# Point mutations in an antibody Fv designed against a Desulfuribacillus spore coat protein

The target is a spore coat protein from Desulfuribacillus, possibly a single domain of it: MSNMSPMKQMTLSEKDLMYINDELNTELLMVKRYHEAAQQVTDQELQHAFRQACDMHQRHYQTILSHLQGMSQGQMQ

Starting Fv, with heavy (HC) and light (LC) chains each numbered sequentially: VH: EVQLVESGGGLVQPGGSLRLSCVASGFTFSNNNSNWVRQAPGKGLEWLSYIFLVEDITYYADSVKGRFTISRDNAKNSMYLQMNSLRAEDTAVYYCVRTANQIELGGPNSSLLSWGQGTLVTVSS VL: DIVMTQSPLSLPVTPGEPASISCRSSQSLLEDGYNFLDWYLQKPGQSPQLLIYLASNLASGVPDRFSGSGSGTDFTLKISRVEAEDVGVYYCMQSYYGRTFGQGTRLEIK

Predicted complex (target, then binder):
């Protein structure tokens, strides 16, 4: 406990916000790419796999966003 | 408190069109995925469509694909279902439904957490 | 589409006695250790409400007399002691690929 830096005290730095924003953008890119891929393929097994991957990234995006919104409402950790 | 209020139901002739609206309070459509579900009188539930919270990534049940279009207007905190080429079998109560997020429910759920009261669409000559 | 088959479709129960509802899917709903199966209750005159998500997790505010079990293609909802407020239609729903509801099971007090 005594060796914790100010950056470890659950205060979001500008650098932390840049990393979180990068992760949100990465997840959204994956959503778009898998959605487009699922619309373009005719093989039903590939279409299913791409839609499932798309759904997984949608859930992950929503989770990160909800966590960030919880931080901005006064519980920055 | 989360509330969803559907409107725009009514009587329409086969082949006609109708636009349903859903206004949200207690949350924003930009924070949760949203769905339309219908229930024909005396029958079970049928999922129809879904829209992702940020982009217009949409999915449709085969029964309505090509005829129905889901959309969202974040400025009005509203979601819509445009229904074209209506048939008698489209007669149902239509529900606006909010998908849970990962903080509300754990795991990789996509559960239908919040439901509106429904609006009745009757397709009849 | 993944077909969801419920049994029984009608379930008369004596108050205080257990009840069990079966749901079977045409394909496995298991992915990465999770079963993508929910249970919903529609009480008379009301909109549906979530009871159980990911096969076995109780939604907030749901009494612990409700439980869900099963994996893959076979799932069960159990009520340990049926109460009058449990009357309604129970639906299973898969969310593994698209979304499909079962036909519903009408639970009634006899």
């Amino acid at each position: 406990m005594s060796n914790m830096s100010p950056m470890k005290q659950m205060t979001l730095s500008e650098k932390d916000l840049m990393y979180i924003n990068d992760e949100l953008n990465t997840e959204l890119l994956m959503v778009k790419r898998y959605h487009e891929a699922a619309q373009q393929v005719t093989d039903q097994e590939l279409q299913h796999a791409f839609r499932q991957a798309c759904d997984m990234h949608q859930r992950h995006y929503q989770t990160i966003l909800s966590h960030l919104q919880g931080m901005s409402q006064g519980q920055m950790q | 408190e989360v509330q969803l209020v559907e409107s725009g139901g009514g009587l329409v002739q086969p082949g006609g069109s109708l636009r349903l609206s859903c206004v949200a309070s207690g949350f924003t459509f930009s924070n949760n995925n949203s769905n339309w579900v219908r229930q024909a009188p005396g029958k079970g539930l049928e999922w129809l469509s879904y829209i992702f919270l940020v982009e217009d990534i949409t999915y449709y049940a085969d029964s309505v694909k090509g005829r129905f279009t889901i959309s969202r207007d974040n400025a009005k905190n509203s979601m819509y279902l445009q229904m074209n080429s209506l048939r008698a079998e489209d007669t149902a109560v239509y529900y606006c439904v909010r998908t849970a997020n990962q903080i509300e429910l754990g795991g990789p759920n996509s559960s239908l957490l919040s439901w509106g009261q429904g609006t009745l669409v009757t397709v009849s000559s | 589409d993944i077909v969801m088959t419920q049994s029984p479709l009608s379930l008369p129960v004596t108050p205080g006695e257990p009840a069990s509802i079966s749901c079977r899917s045409s394909q496995s709903l298991l992915e990465d250790g999770y079963n993508f199966l929910d249970w919903y209750l529609q009480k008379p005159g009301q909109s549906p409400q979530l009871l159980i998500y990911l096969a076995s997790n109780l939604a907030s505010g749901v009494p612990d007399r409700f439980s869900g079990s099963g994996s893959g293609t076979d799932f069960t909802l159990k009520i340990s002691r049926v109460e009058a407020e449990d009357v309604g239609v129970y639906y299973c729903m898969q969310s593994y690929y698209g979304r499909t509801f079962g036909q519903g099971t009408r639970l009634e007090i006899k």

Every structure and binding outcome here comes from a prediction of the interface, not from a measurement.

Step 1. HC Phe52Leu, in CDR-H2, underperforms the starting design in silico. The mutation trades an aromatic ring for a smaller aliphatic side chain, but neither design can be placed reliably on the target, so contacts cannot explain the result. The starting design remains the baseline, the best design so far.

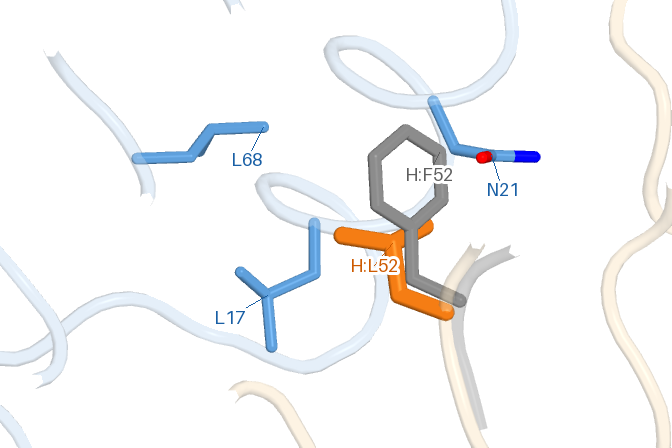
HC Phe52Leu with target Leu17, Asn21 and Leu68, the old binder laid onto the new pose (old side chain gray, new one orange, target residues blue). Each close-up shows one of several predicted models, with close polar atoms joined by dashes; only those that persist from model to model count as bonds in the text.

Step 2. HC Ile57Trp, also in CDR-H2, is predicted to be damaging. A bulky indole replaces a compact, branched side chain. The binding mode is uncertain both before and after, which leaves the cause open, and the baseline keeps isoleucine.

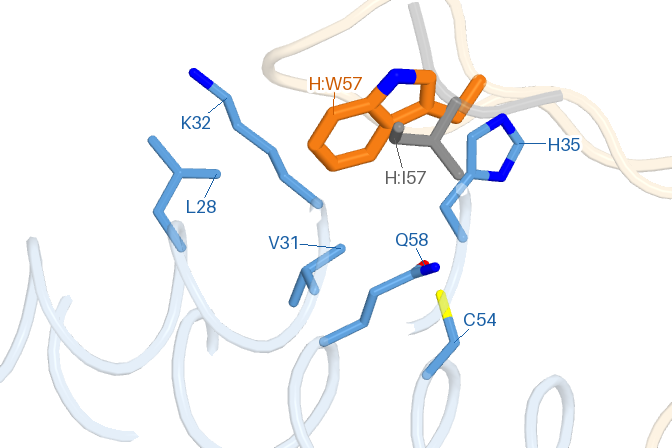
HC Ile57Trp with target Leu28, Val31, Lys32, His35, Cys54 and Gln58.

Step 3. HC Thr28Asn, in CDR-H1, outperforms the baseline in silico and is carried forward. The Fv now takes up a defined position on the target's helices, yet the new asparagine makes no consistent contact with them. The benefit may be indirect, perhaps through loop conformation.

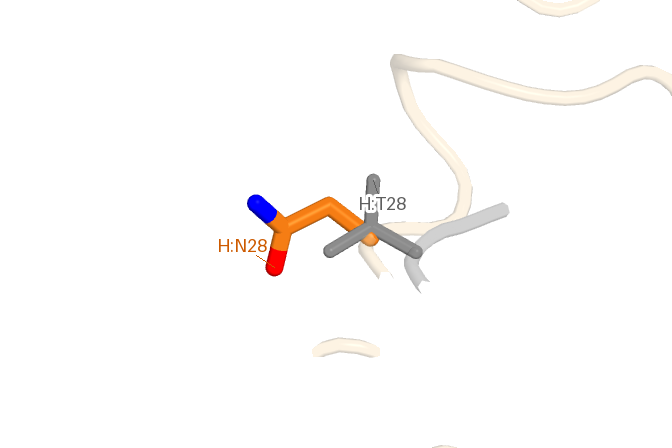
HC Thr28Asn, with no target residue near enough to be drawn.

Step 4. HC Phe52Asn is predicted to be severely damaging and is not kept. In the baseline, the phenylalanine ring rests against target Val31, Gln58 and Tyr61; with asparagine, the complex has no dependable arrangement. A small polar amide probably cannot cover this largely nonpolar patch. Together with the leucine result, this suggests a need for the ring's size and shape as well as its hydrophobicity.

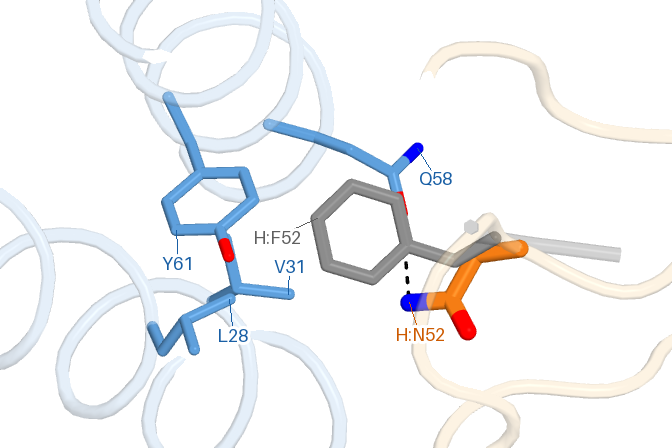
HC Phe52Asn with target Leu28, Val31, Gln58 and Tyr61.

Step 5. HC Asn32Thr, in CDR-H1, is predicted to be strongly advantageous and enters the baseline. Old and new residues alike only graze target Gln62, but the neighboring HC Asn31 gains a hydrogen bond to target Ser66. The β-branched threonine may hold the loop in a shape that presents its neighbor better, although that bond alone may not account for so large a gain.

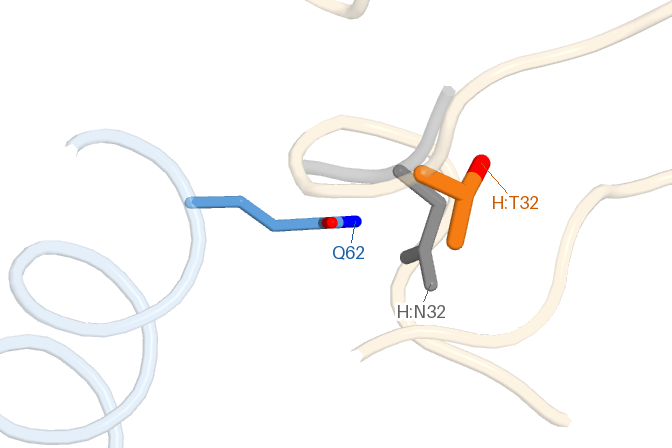
HC Asn32Thr with target Gln62.

Step 6. With HC Ile57Leu, the design underperforms by a wide margin in silico, so isoleucine stays. Its side chain lies against target Val31 and His35, whereas the leucine variant cannot be positioned with confidence. The two residues are isomers of similar hydrophobicity, which points to shape. A requirement for compact β-branching would also fit the earlier result with tryptophan.

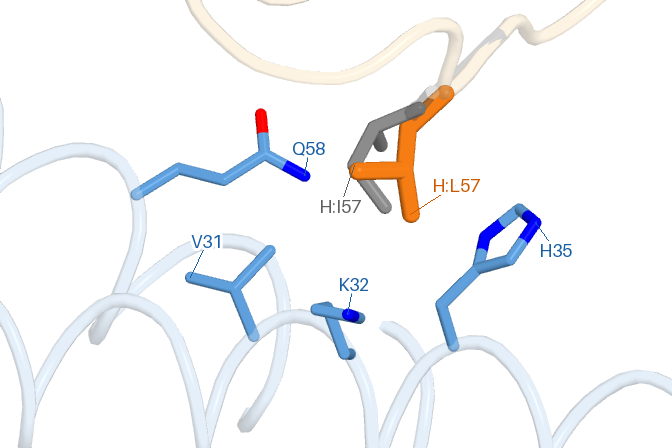
HC Ile57Leu with target Val31, Lys32, His35 and Gln58.

Step 7. HC Asn31Asp, in CDR-H1, is predicted to be damaging and is dropped. The asparagine hydrogen-bonds to target Ser66 and Gln69, leans on target Leu65 and makes a backbone hydrogen bond with target Gln62. Aspartate retains only the bond to Gln69. Elsewhere, hydrogen bonds from HC Asn28 to target Gln69 and from HC Tyr59 to target Arg51 disappear. LC Tyr96 exchanges contact with target His48 for a hydrogen bond to target Gln52, and LC Phe36 meets target Arg59. The neutral amide probably suits this uncharged patch because it can donate hydrogen bonds and sheds water more easily than a carboxylate.

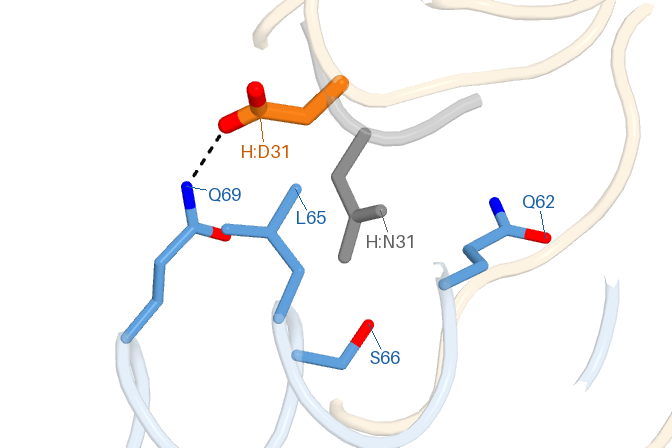
HC Asn31Asp with target Gln62, Leu65, Ser66 and Gln69.

Step 8. HC Tyr59Lys, in CDR-H2, underperforms badly in silico, leaving the baseline unchanged. The tyrosine sits against target His35 and Arg51 and hydrogen-bonds to target Arg51, Asp55 and Gln58. With lysine, no clear binding mode emerges. Although lysine could in principle pair with the aspartate, it lacks the flat ring and may be repelled by the arginine.

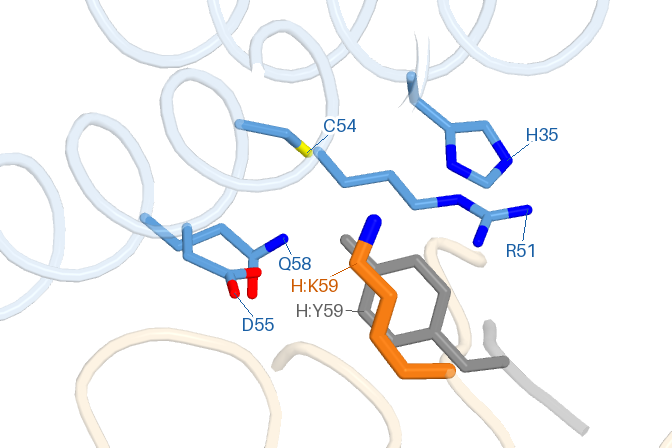
HC Tyr59Lys with target His35, Arg51, Cys54, Asp55 and Gln58.

Step 9. HC Asp56Tyr, in the same loop, is predicted to be highly damaging and is discarded. The aspartate only brushes target His35, while the tyrosine makes fuller contact with target Lys32, so direct contacts do not explain the loss. Aspartate may support the CDR-H2 turn, or its charge may complement the nearby lysine.

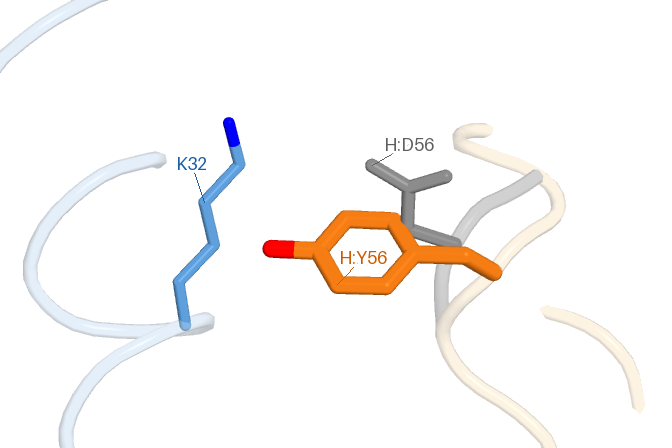
HC Asp56Tyr with target Lys32.

Step 10. HC Phe52Asn, now made in the baseline carrying HC Thr32, again underperforms heavily in silico. The ring that meets target Val31, Gln58 and Tyr61 is removed, and the Fv once more loses its defined placement. The improved CDR-H1 apparently cannot compensate, and phenylalanine is retained.

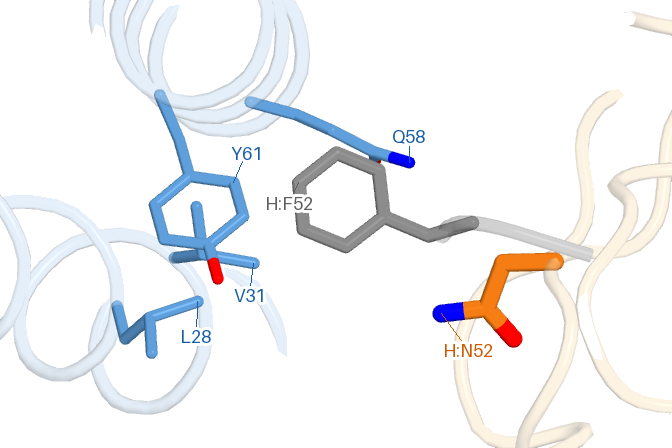
HC Phe52Asn with target Leu28, Val31, Gln58 and Tyr61.

Step 11. HC Tyr50Leu, in CDR-H2, is predicted to be very damaging and is not adopted. Tyrosine both presses against target Gln58 and hydrogen-bonds to it, while the leucine variant yields no trustworthy model of the complex. Leucine is shorter and has no hydroxyl, so the position probably depends on reach, hydrogen bonding or both.

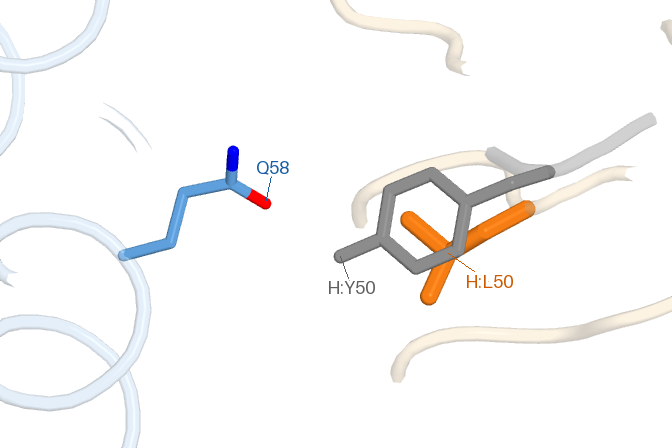
HC Tyr50Leu with target Gln58.

Step 12. HC Asn33Gln, in CDR-H1, outperforms the baseline in silico and is kept. Asparagine makes only marginal contact with target Gln62; glutamine, longer by a methylene, hydrogen-bonds to target Gln58. The Fv shifts, so that HC Tyr50 gains packing and a hydrogen bond with target Asp55, and HC Phe52 reaches target Gln62. In exchange, HC Asn28 loses its hydrogen bond to target Gln69, and HC Asn31 loses those to target Gln62 and Ser66. Closer engagement at the center of the site seems to outweigh these losses at its edge.

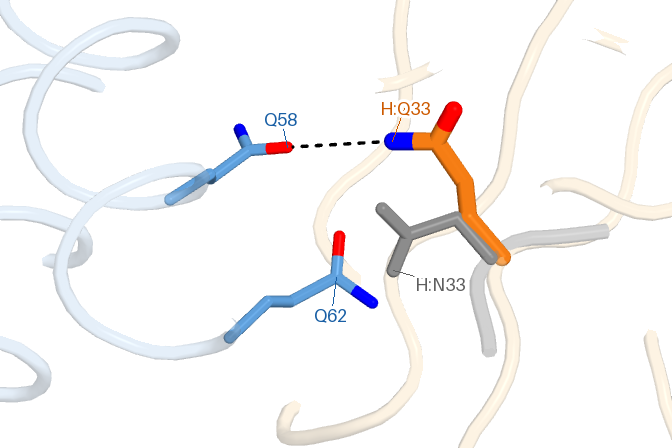
HC Asn33Gln with target Gln58 and Gln62.

Step 13. HC Asn28Leu is predicted to be tolerated, performing about as well as the baseline without replacing it. Asparagine now only skims target Gln69, and leucine finds no lasting partner. Packing of HC Asn31 against target Leu65 and of HC Phe52 against target Gln62 is lost at no evident cost, suggesting that these contacts are secondary.

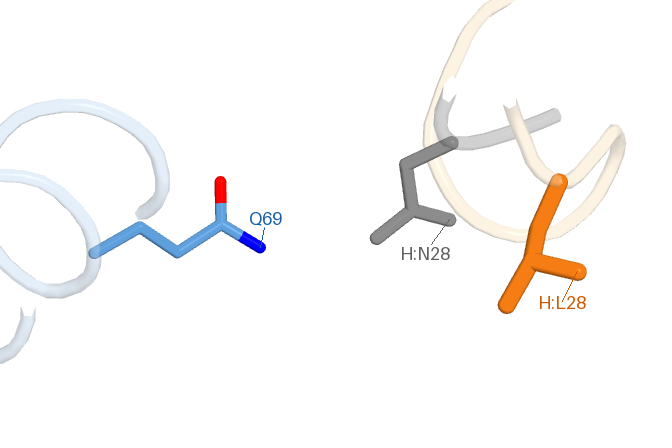
HC Asn28Leu with target Gln69.

Step 14. HC Ser110Lys, in CDR-H3, underperforms in silico and is not carried forward. Serine scarcely reaches target Arg59, whereas lysine lies against target Asp55 and forms a salt bridge with it. The Fv moves, restoring hydrogen bonds from HC Asn28 to target Gln69 and from HC Asn31 to target Ser66, and bringing HC Ile57 against target Lys32. However, HC Tyr50 gives up its packing and hydrogen bond with target Asp55, and HC Glu55 leaves target Leu28. The lysine appears to compete for an aspartate that is already well engaged, so the salt bridge may cost more than it adds.

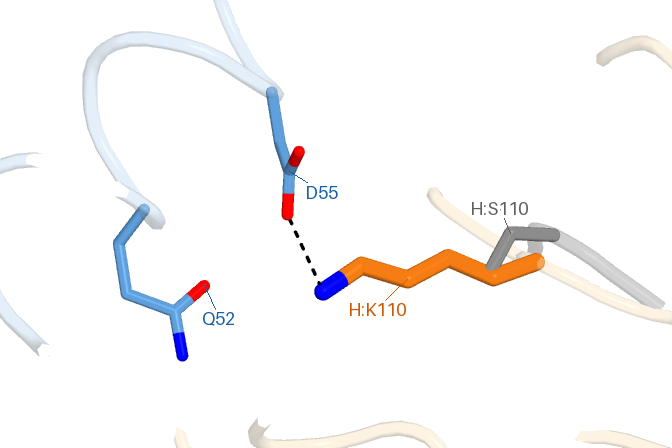
HC Ser110Lys with target Gln52 and Asp55, the old binder laid onto the new pose.

Step 15. HC Asn28Lys matches the baseline in silico, and asparagine stays. The faint contact with target Gln69 gives way to no persistent contact, and HC Asn31 again parts from target Leu65. Since polar, hydrophobic and positively charged side chains fare alike, this position probably faces mostly solvent in the present binding mode.

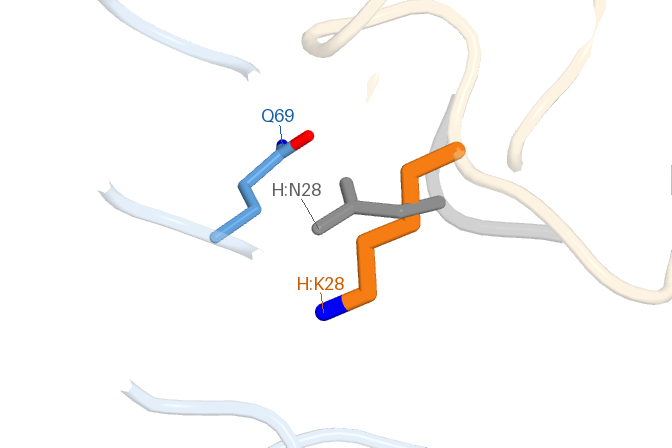
HC Asn28Lys with target Gln69.

The best design overall carries HC Thr28Asn, Asn32Thr and Asn33Gln, all in CDR-H1. It far outperforms the starting design in silico, although its interface is predicted with only moderate confidence.

Final Fv: VH: EVQLVESGGGLVQPGGSLRLSCVASGFNFSNTQSNWVRQAPGKGLEWLSYIFLVEDITYYADSVKGRFTISRDNAKNSMYLQMNSLRAEDTAVYYCVRTANQIELGGPNSSLLSWGQGTLVTVSS VL: DIVMTQSPLSLPVTPGEPASISCRSSQSLLEDGYNFLDWYLQKPGQSPQLLIYLASNLASGVPDRFSGSGSGTDFTLKISRVEAEDVGVYYCMQSYYGRTFGQGTRLEIK

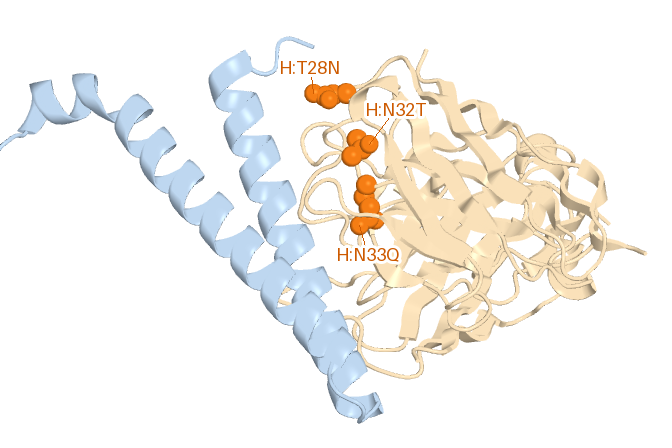
The final complex, with the target pale blue, the binder pale orange and the side chains that differ from the start as orange spheres.

The predictions favor a binder that covers the helical face around target Gln58 with aromatic residues from CDR-H2. They prefer phenylalanine at HC position 52, against target Gln58 and Tyr61; tyrosine at HC position 50, hydrogen-bonded to target Arg51, Asp55 and Gln58; and tyrosine at HC position 59, against target Arg51. Beside these, β-branched HC Ile57 fits target Val31 and His35. In CDR-H1 they favor neutral polar side chains: HC Asn31, Thr32 and a Gln33 long enough to reach target Gln58. With those in place, HC position 28 accepts varied chemistry.

Other modelled contacts remain untested by mutation. HC Leu53 and Val54 add nonpolar cover for target Tyr61, while HC Gln102 and Ile103 engage the stretch from target Thr63 to Gln69. LC Glu31 forms a salt bridge with target Arg59, and LC Tyr97 lies across target His48, Arg51, Gln52 and Asp55.

The predictions disfavor removing the CDR-H2 aromatic rings, reshaping HC Ile57 even conservatively, replacing HC Asp56 with a bulky aromatic, placing a carboxylate at HC position 31, or adding a lysine at HC position 110, where it may displace HC Tyr50 from target Asp55.